Researcher: The target is prostaglandin E synthase 3, with this sequence: MQPASAKWYDRRDYVFIEFCVEDSKDVNVNFEKLTFSCLRGSDNFKHLNEIDLFHCIDSNDCKHKRTDRSIFCCLRKGESGQSWPRLTKERAKLNWLSVDFNNWKDWEDDSDEDMSNFDHFSEDSQNSDDEKMPDLE

The starting design is an 86-residue minibinder: SRLYEIRSQIPAWIIALAEGLMPLEIAIRRLRRKVERARSFAELEFVLDNVRYYLREYRISSYNSRRIIEVLMIAAKEQRKRLANQ

Co-folded model of the target and the binder:
Amino acid sequence: MQPASAKWYDRRDYVFIEFCVEDSKDVNVNFEKLTFSCLRGSDNFKHLNEIDLFHCIDSNDCKHKRTDRSIFCCLRKGESGQSWPRLTKERAKLNWLSVDFNNWKDWEDDSDEDMSNFDHFSEDSQNSDDEKMPDLE
Amino acid sequence: SRLYEIRSQIPAWIIALAEGLMPLEIAIRRLRRKVERARSFAELEFVLDNVRYYLREYRISSYNSRRIIEVLMIAAKEQRKRLANQ
């Protein structure tokens, strides 16, 4: 059993996590204790991730969405506007976890659209092109 | 509130930098933007005070701290000019 690779980012009202498992089956996400499990579609290899989150979430207002490419989780923050320096309470480096810097940005410009972006997560890393427009420095 | 979010964001970004999770250039860009978007002299000083405090609190290297402060002081000079013209 191995943890699935995951990417995450921090927003004003939410934390988003993408578990990168293709053709997943038997997906289970427990938002009370953040645990993720699934079977890899090709060979039924079991993935299990146990995540002790940095800050509190409202577990009754969290969602996930499975696509053929991944499982995208939307975690409602227990305290809006509380910025997370990392996903996990422990500061240990996790080789399966990375930050999605394309989406980990100053939310002053984007908080109203976070749930809309959730509905479009199946289009990989392209959904925020307007929000990634670089300053010409 | 706006001040609450600044007080939450600045230490989070500085922690992420200290832990090697955020590249220096990204941290600089975000901190500079907070200076450039400060809406009052009081807010500008609040941003700068928090940056100074958390760079020290989380023991950011002298090299990284100098780079951050140099960029922010230039931006702050420009932002003070803009605020004075309001």

Where do they meet?

Modeller: The binder's first helix runs along target Gly81 to Arg86. The following loop and second helix cover target Phe101 and Trp104, and present basic side chains to target Asp106, Glu108 and Asp109. Every structure and outcome here is computed rather than measured.

Researcher: Each trial mutates the best binder so far, the reference. First come p.Arg2Tyr and p.Pro23Ile. Arg2 forms a salt bridge with target Glu108, and loop residue Pro23 rests on target Phe101. Would you expect these mutations to loosen the hold?

Modeller: Yes, it is predicted to loosen, and no reliable pose emerges. Losing the charge pair or proline's rigidity could each be responsible.

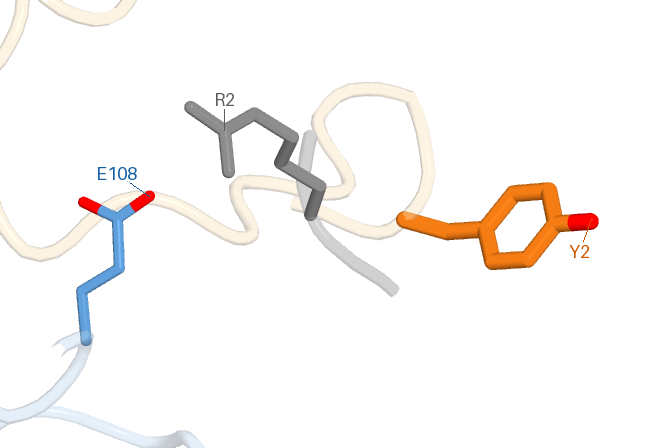
Binder p.Arg2Tyr near target Glu108, overlaid on the reference pose, with the old side chain gray, the new orange and the target blue. Dashes in these pictures mark polar contacts in a single prediction; only those that persist from model to model count as bonds in the text.

Researcher: Ala16, in helix 1, only grazes target Pro85. Is the binder improved by p.Ala16Ser?

Modeller: It appears not; predicted binding hardly changes. The serine hydroxyl hydrogen-bonds to the backbone of target Pro85, but binder Arg33 and Arg37 lose salt bridges to target Asp109, perhaps offsetting the gain. The reference stays.

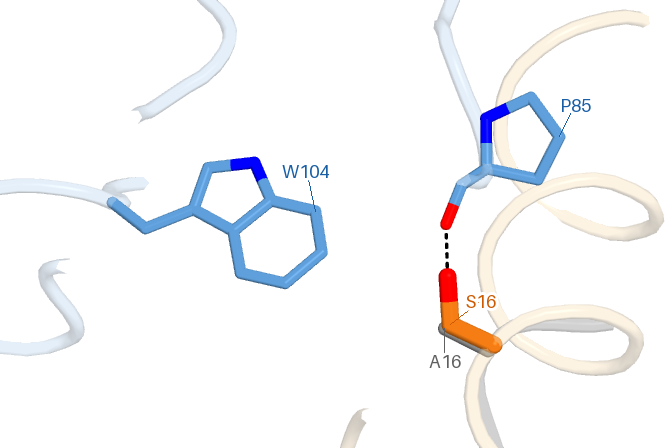
Binder p.Ala16Ser beside target Pro85 and Trp104.

Researcher: In helix 1, Tyr4 hydrogen-bonds to target Glu79 and lies against Gly81, while Ser8 bonds to the backbone of target Ser83. Is p.Tyr4His with p.Ser8Leu an upgrade?

Modeller: No, a predicted downgrade, with uncertain placement. Leucine has no hydroxyl to offer, and histidine may fall short of tyrosine's reach.

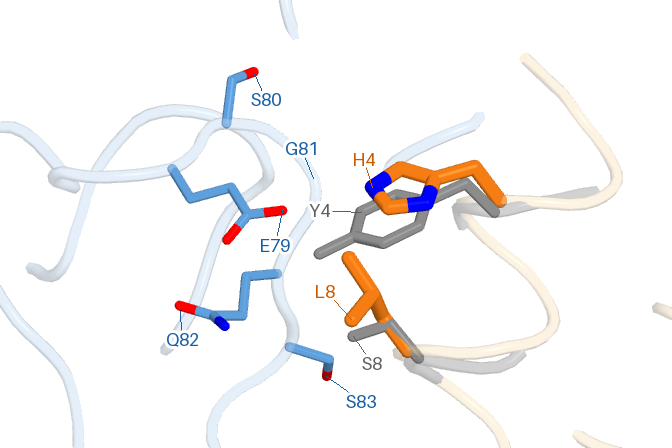
Binder p.Tyr4His and p.Ser8Leu, overlaid on the reference pose, along target Glu79 to Ser83.

Researcher: Arg2 pairs with target Glu108, and Arg32, in helix 2, with target Glu137. Would you expect p.Arg2Phe with p.Arg32His to weaken the grip?

Modeller: Yes, the modelled grip weakens, and the binder finds no dependable position. Removing two positive charges probably suits this acidic target poorly.

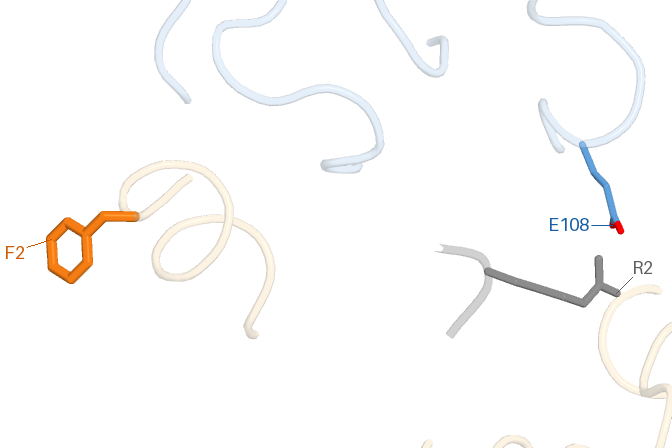
Binder p.Arg2Phe, overlaid on the reference pose, near target Glu108.

Researcher: Glu5, in helix 1, pairs with target Arg12 and touches Gly81. Arg37, in helix 2, bridges to target Glu108 and Asp109. Do p.Glu5Ala and p.Arg37Ala improve the binder?

Modeller: It appears not; predicted binding worsens, leaving the pose unsettled. Alanine cannot form those salt bridges, though which loss matters more is unclear.

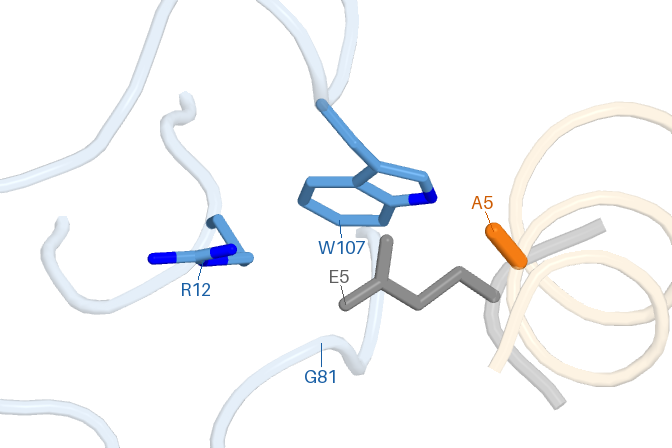
Binder p.Glu5Ala with target Arg12, Gly81 and Trp107.

Researcher: Loop residue Met22 nestles against target Phe101 and Trp104. Is p.Met22Tyr an upgrade when joined by p.Arg32Asn, which replaces the partner of target Glu137?

Modeller: No, a computed downgrade, without a trustworthy pose. A rigid ring may fit that aromatic patch less well than flexible methionine, or the lost charge may matter.

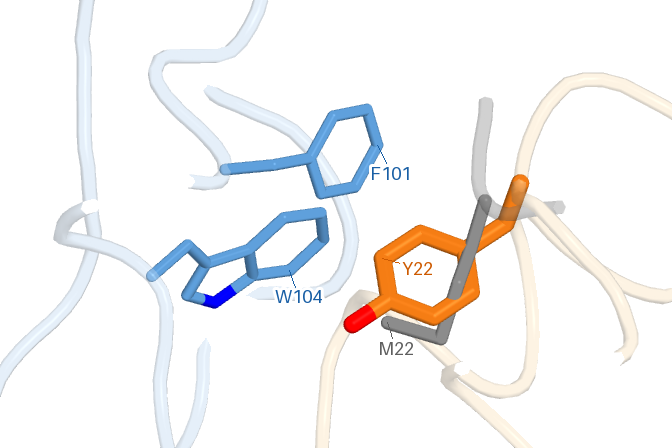
Binder p.Met22Tyr, overlaid on the reference pose, by target Phe101 and Trp104.

Researcher: Trp13, in helix 1, brushes target Ser83 and Asp106, while Arg52, in helix 3, makes no lasting contact. Would you expect p.Trp13Met with p.Arg52Tyr to loosen the hold?

Modeller: No, the predicted hold tightens, and this becomes the reference. Neither new residue touches the target consistently. Binder Glu19 gains packing against target Arg91, and binder Arg37 a bridge to target Asp106, while binder Lys34 loses its bridge to target Glu108. The benefit may be indirect, and neither mutation can be singled out.

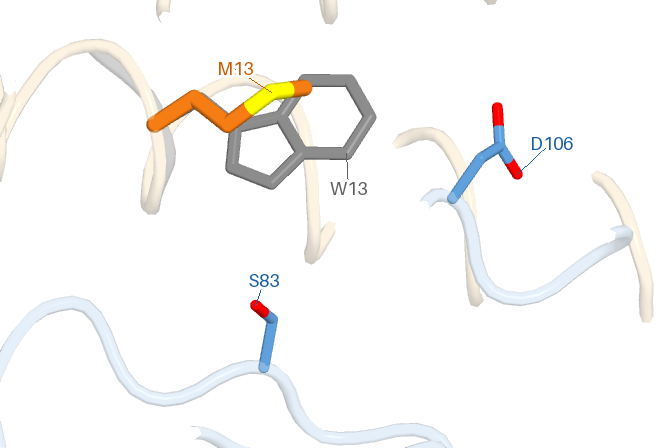
Binder p.Trp13Met near target Ser83 and Asp106.

Researcher: Ala12, in helix 1, sits against target Ser83 and Pro85. Arg30, in helix 2, lies on target Trp104 and Lys105, hydrogen-bonding to the former's backbone. Is the binder improved by p.Ala12Phe with p.Arg30Ile?

Modeller: It appears not; predicted binding worsens sharply, and no convincing complex forms. Phenylalanine may be too bulky for alanine's place, and isoleucine cannot supply arginine's hydrogen bond.

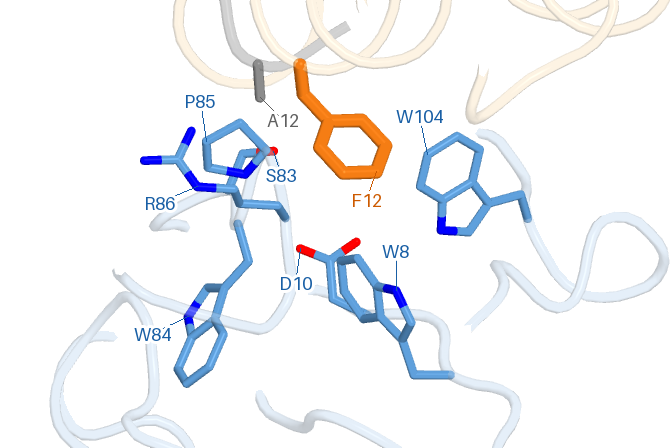
Binder p.Ala12Phe among target residues including Ser83, Trp84, Pro85 and Trp104.

Researcher: Is p.Arg30Ile alone, at that same contact with target Trp104 and Lys105, an upgrade?

Modeller: No, more of a predicted sidegrade, so it is not kept. Ile30 still covers target Trp104, binder Met13 joins it, and binder Arg29 bonds to the backbones of target Phe101 and Trp104, possibly compensating. This points to Phe12 as the previous trial's problem, alone or in combination.

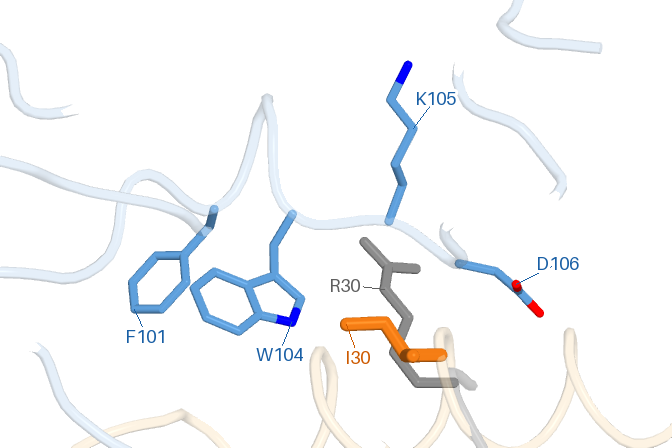
Binder p.Arg30Ile with target Phe101, Trp104, Lys105 and Asp106.

Researcher: Ser8 bonds to target Ser83, and its neighbour Gln9 leans on target Ser83 and Trp107. Would you expect p.Ser8Phe with p.Gln9Gly to loosen the hold?

Modeller: Yes, greatly, in the prediction, and the pose is unresolved. Again a large hydrophobic group replaces serine's hydroxyl, while glycine removes a packing side chain and may destabilize the helix.

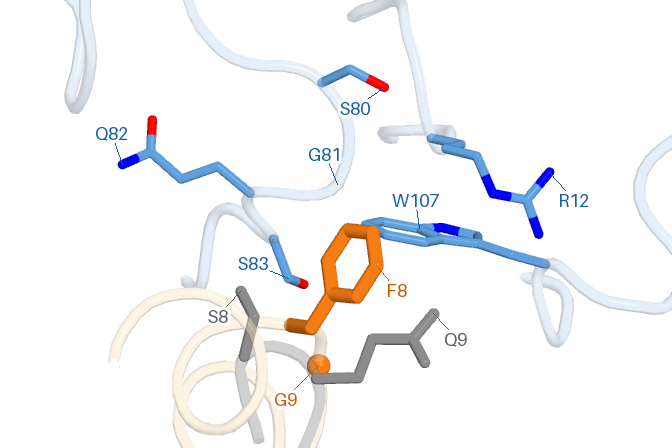
Binder p.Ser8Phe and p.Gln9Gly, overlaid on the reference pose, near target Gly81, Ser83 and Trp107.

Researcher: Leu21, in the loop, touches target Arg86. Does p.Leu21Ser improve the binder?

Modeller: It appears not; computed binding is about level, and leucine stays. Serine just skims target Val99 and Phe101, and other contacts hold, suggesting that leucine's packing contributes little.

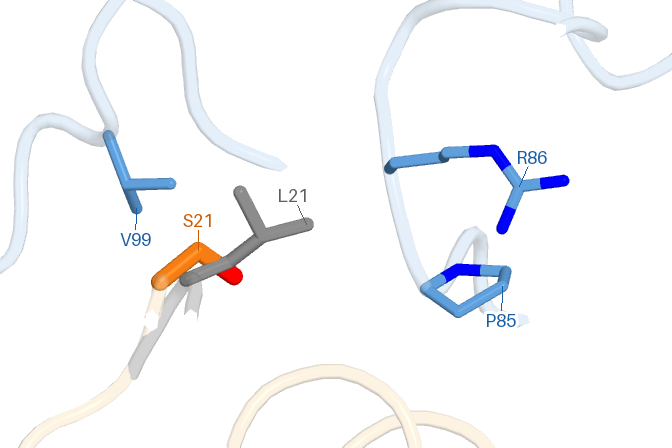
Binder p.Leu21Ser near target Pro85, Arg86 and Val99.

Researcher: Ala16 lightly touches target Pro85, and Arg37 now bridges to target Asp106, Glu108 and Asp109. Is p.Ala16Phe with p.Arg37His an upgrade?

Modeller: No, a large predicted downgrade, with no credible placement. Phenylalanine could crowd the target backbone, and histidine, shorter and mostly neutral, is probably a poor substitute in the acidic cluster.

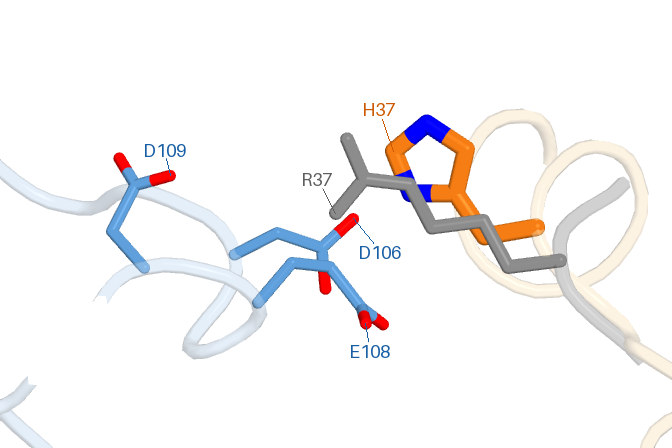
Binder p.Arg37His facing target Asp106, Glu108 and Asp109.

Researcher: Glu19, in helix 1, pairs with target Arg86 and Arg91. Arg33, in helix 2, touches target Asp106 and pairs with Asp109. Would you expect p.Glu19Asp with p.Arg33Asn to loosen the hold?

Modeller: No, the modelled hold is essentially unchanged, and the reference stands. Asp19 keeps both salt bridges and Asn33 hydrogen-bonds to target Asp106, although binder Lys34 loses its bridge there. Charge may matter more than length at position 19.

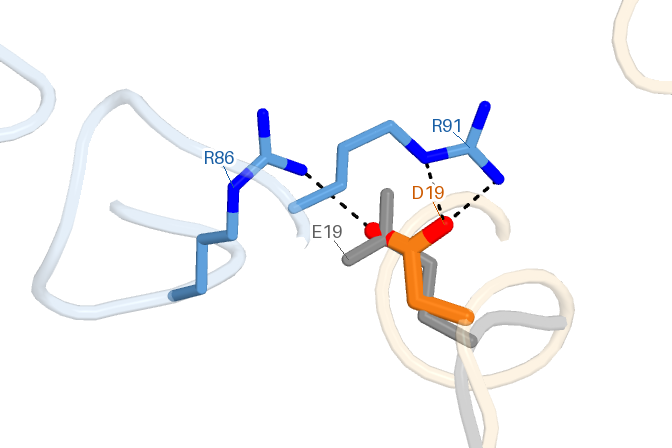
Binder p.Glu19Asp with target Arg86 and Arg91.

Researcher: Take Glu19 again, between those target arginines, and Ile26, which meets target Phe101 from helix 2. Is the binder improved by p.Glu19Ala with p.Ile26Val?

Modeller: It appears not; predicted binding is far worse, and the pose is doubtful. Unlike aspartate, alanine removes the charge, a plausible cause, though valine's smaller packing surface may contribute.

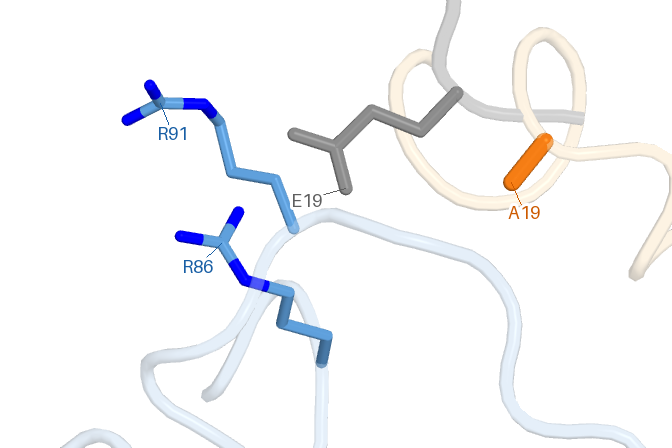
Binder p.Glu19Ala with target Arg86 and Arg91.

Researcher: Met13 lacks a stable contact, and Arg30 lies over target Trp104 and Lys105. Is restoring tryptophan through p.Met13Trp, together with p.Arg30Met, an upgrade?

Modeller: No, a steep computed downgrade, with no reliable contacts to inspect. It undoes half of an earlier favorable pair and removes arginine's hydrogen bond. Since isoleucine is tolerated without that bond, its loss alone seems an insufficient explanation.

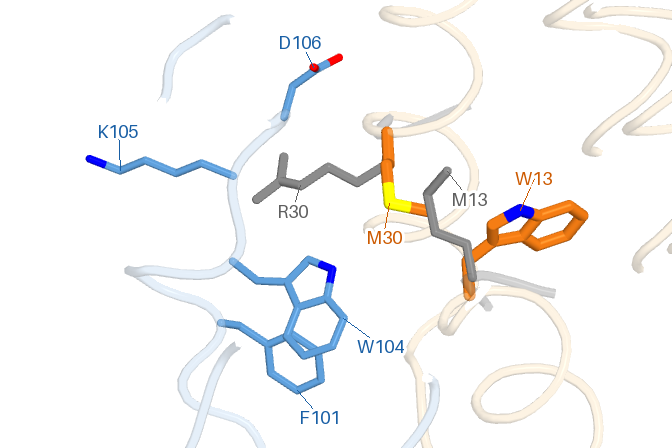
Binder p.Arg30Met and p.Met13Trp, overlaid on the reference pose, near target Phe101 and Trp104 to Asp106.

Researcher: With Ala16 at the edge of target Pro85 and Arg30 on target Trp104 and Lys105, would you expect p.Ala16Ser plus p.Arg30Phe to loosen the hold?

Modeller: No, it is predicted to tighten greatly, and both enter the reference. Ser16 bonds to the backbone of target Pro85, and Phe30 rests against target Trp104 and Asp106. Binder Met13 and Ile26 also close onto that tryptophan, and the backbone of binder Gly20 bonds to target Lys93. A hydrophobic cluster around the indole ring may explain the gain. Serine alone is neutral in the starting design, but phenylalanine is untested alone, so the credit goes to the pair.

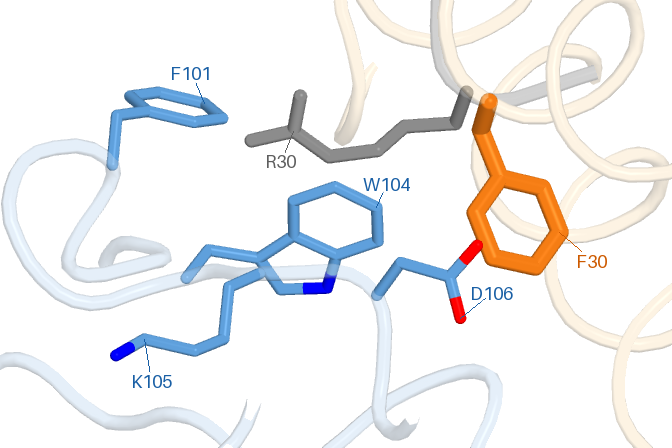
Binder p.Arg30Phe with target Phe101, Trp104, Lys105 and Asp106.

Researcher: Met13 now touches target Trp104, and Arg33 pairs with target Asp109. Do p.Met13Ile and p.Arg33His improve the binder?

Modeller: It appears not; modelled binding is much worse. Ile13 makes no consistent contact, and binder Ile26 also leaves target Trp104. His33 touches target Asp106 and replaces the salt bridge to Asp109 with a hydrogen bond. Branched isoleucine may lack methionine's reach, though the lost charge could also count.

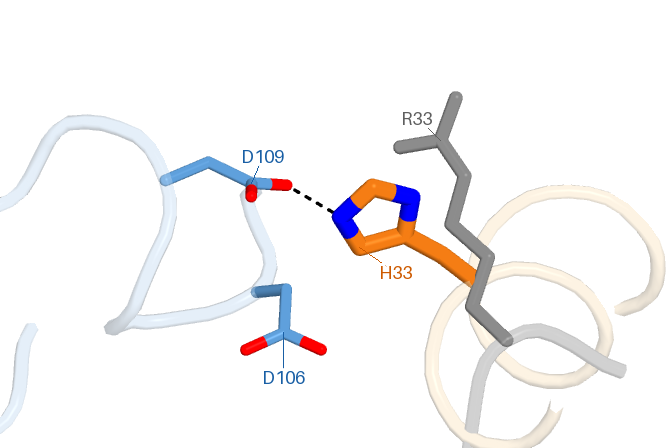
Binder p.Arg33His beside target Asp106 and Asp109.

Researcher: Pro11 lies within helix 1 and has no regular partner on the target. Is p.Pro11Glu an upgrade?

Modeller: Yes, a predicted upgrade, and it is carried forward. Glu11 has no regular partner either, but binder Gln9 gains hydrogen bonds to the backbones of target Lys105 and Trp107, and binder Met22 reaches target Val99. Some contacts lapse, including binder Tyr4 with target Glu79 and binder Ile26 with target Trp104. Proline interrupts helical hydrogen bonding, so replacing it probably helps the helix seat itself.

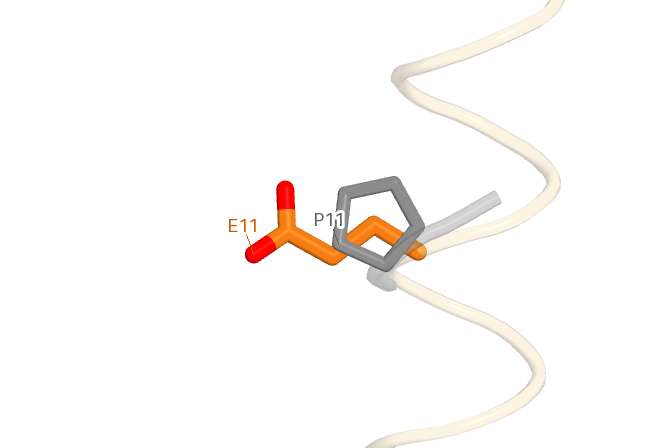
Binder p.Pro11Glu, with no target residue close enough to draw.

Researcher: Leu21 rests on target Arg86, and Arg33 still pairs with target Asp109. Would you expect p.Leu21Thr with p.Arg33Asn to loosen the hold?

Modeller: Yes, the computed hold loosens. Thr21 merely brushes target Val99 and Phe101, Asn33 scarcely reaches target Asp106, and binder Met22 leaves target Val99. Both positions tolerate polar replacements in an earlier reference, so the cost may come from combining them or from the changed surroundings.

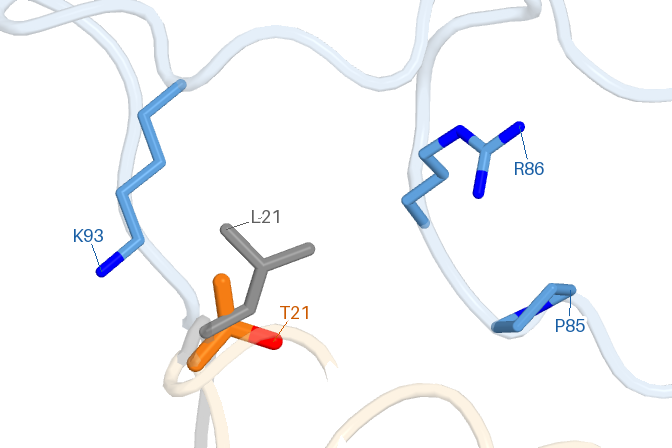
Binder p.Leu21Thr near target Pro85, Arg86 and Lys93.

Researcher: Which design comes out best overall?

Modeller: The one carrying p.Pro11Glu, p.Trp13Met, p.Ala16Ser, p.Arg30Phe and p.Arg52Tyr. Its interface is modelled with confidence, and it is predicted to bind far better than the start: SRLYEIRSQIEAMIISLAEGLMPLEIAIRFLRRKVERARSFAELEFVLDNVYYYLREYRISSYNSRRIIEVLMIAAKEQRKRLANQ

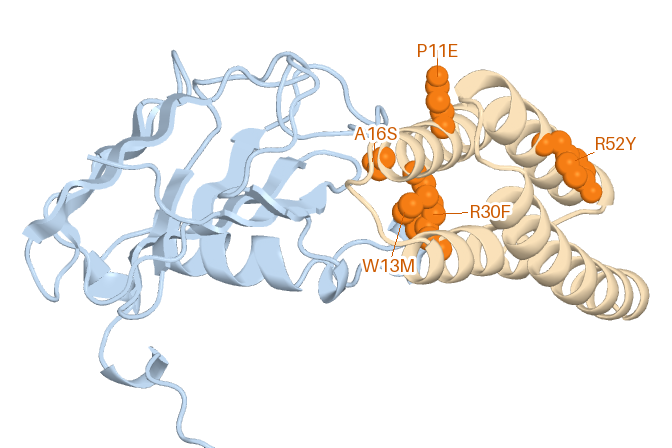
The final complex, with the target pale blue, the binder pale orange and side chains that differ from the start as orange spheres.

Researcher: What does this target want from a binder?

Modeller: The predictions favor hydrophobic cover for target Phe101 and Trp104, supplied by binder Met13, Met22, Pro23, Ile26 and Phe30. Along target Ser83 and Pro85, they favor small residues: binder Ala12 for packing, and Ser8 and Ser16 for hydrogen bonds to the target backbone. That helix fares better without proline at position 11, with binder Gln9 reaching the backbone nearby.

Around this centre, they favor complementary charges: an acid at binder position 19 for target Arg86 and Arg91, binder Glu5 for target Arg12, and binder Arg2, Arg33, Lys34 and Arg37 for target Asp106, Glu108 and Asp109. They discourage bulk at binder positions 8, 12 and 16, replacing Met13 with tryptophan or isoleucine, and stripping away those charges. These warnings come mostly from paired mutations, so each position's share remains an inference.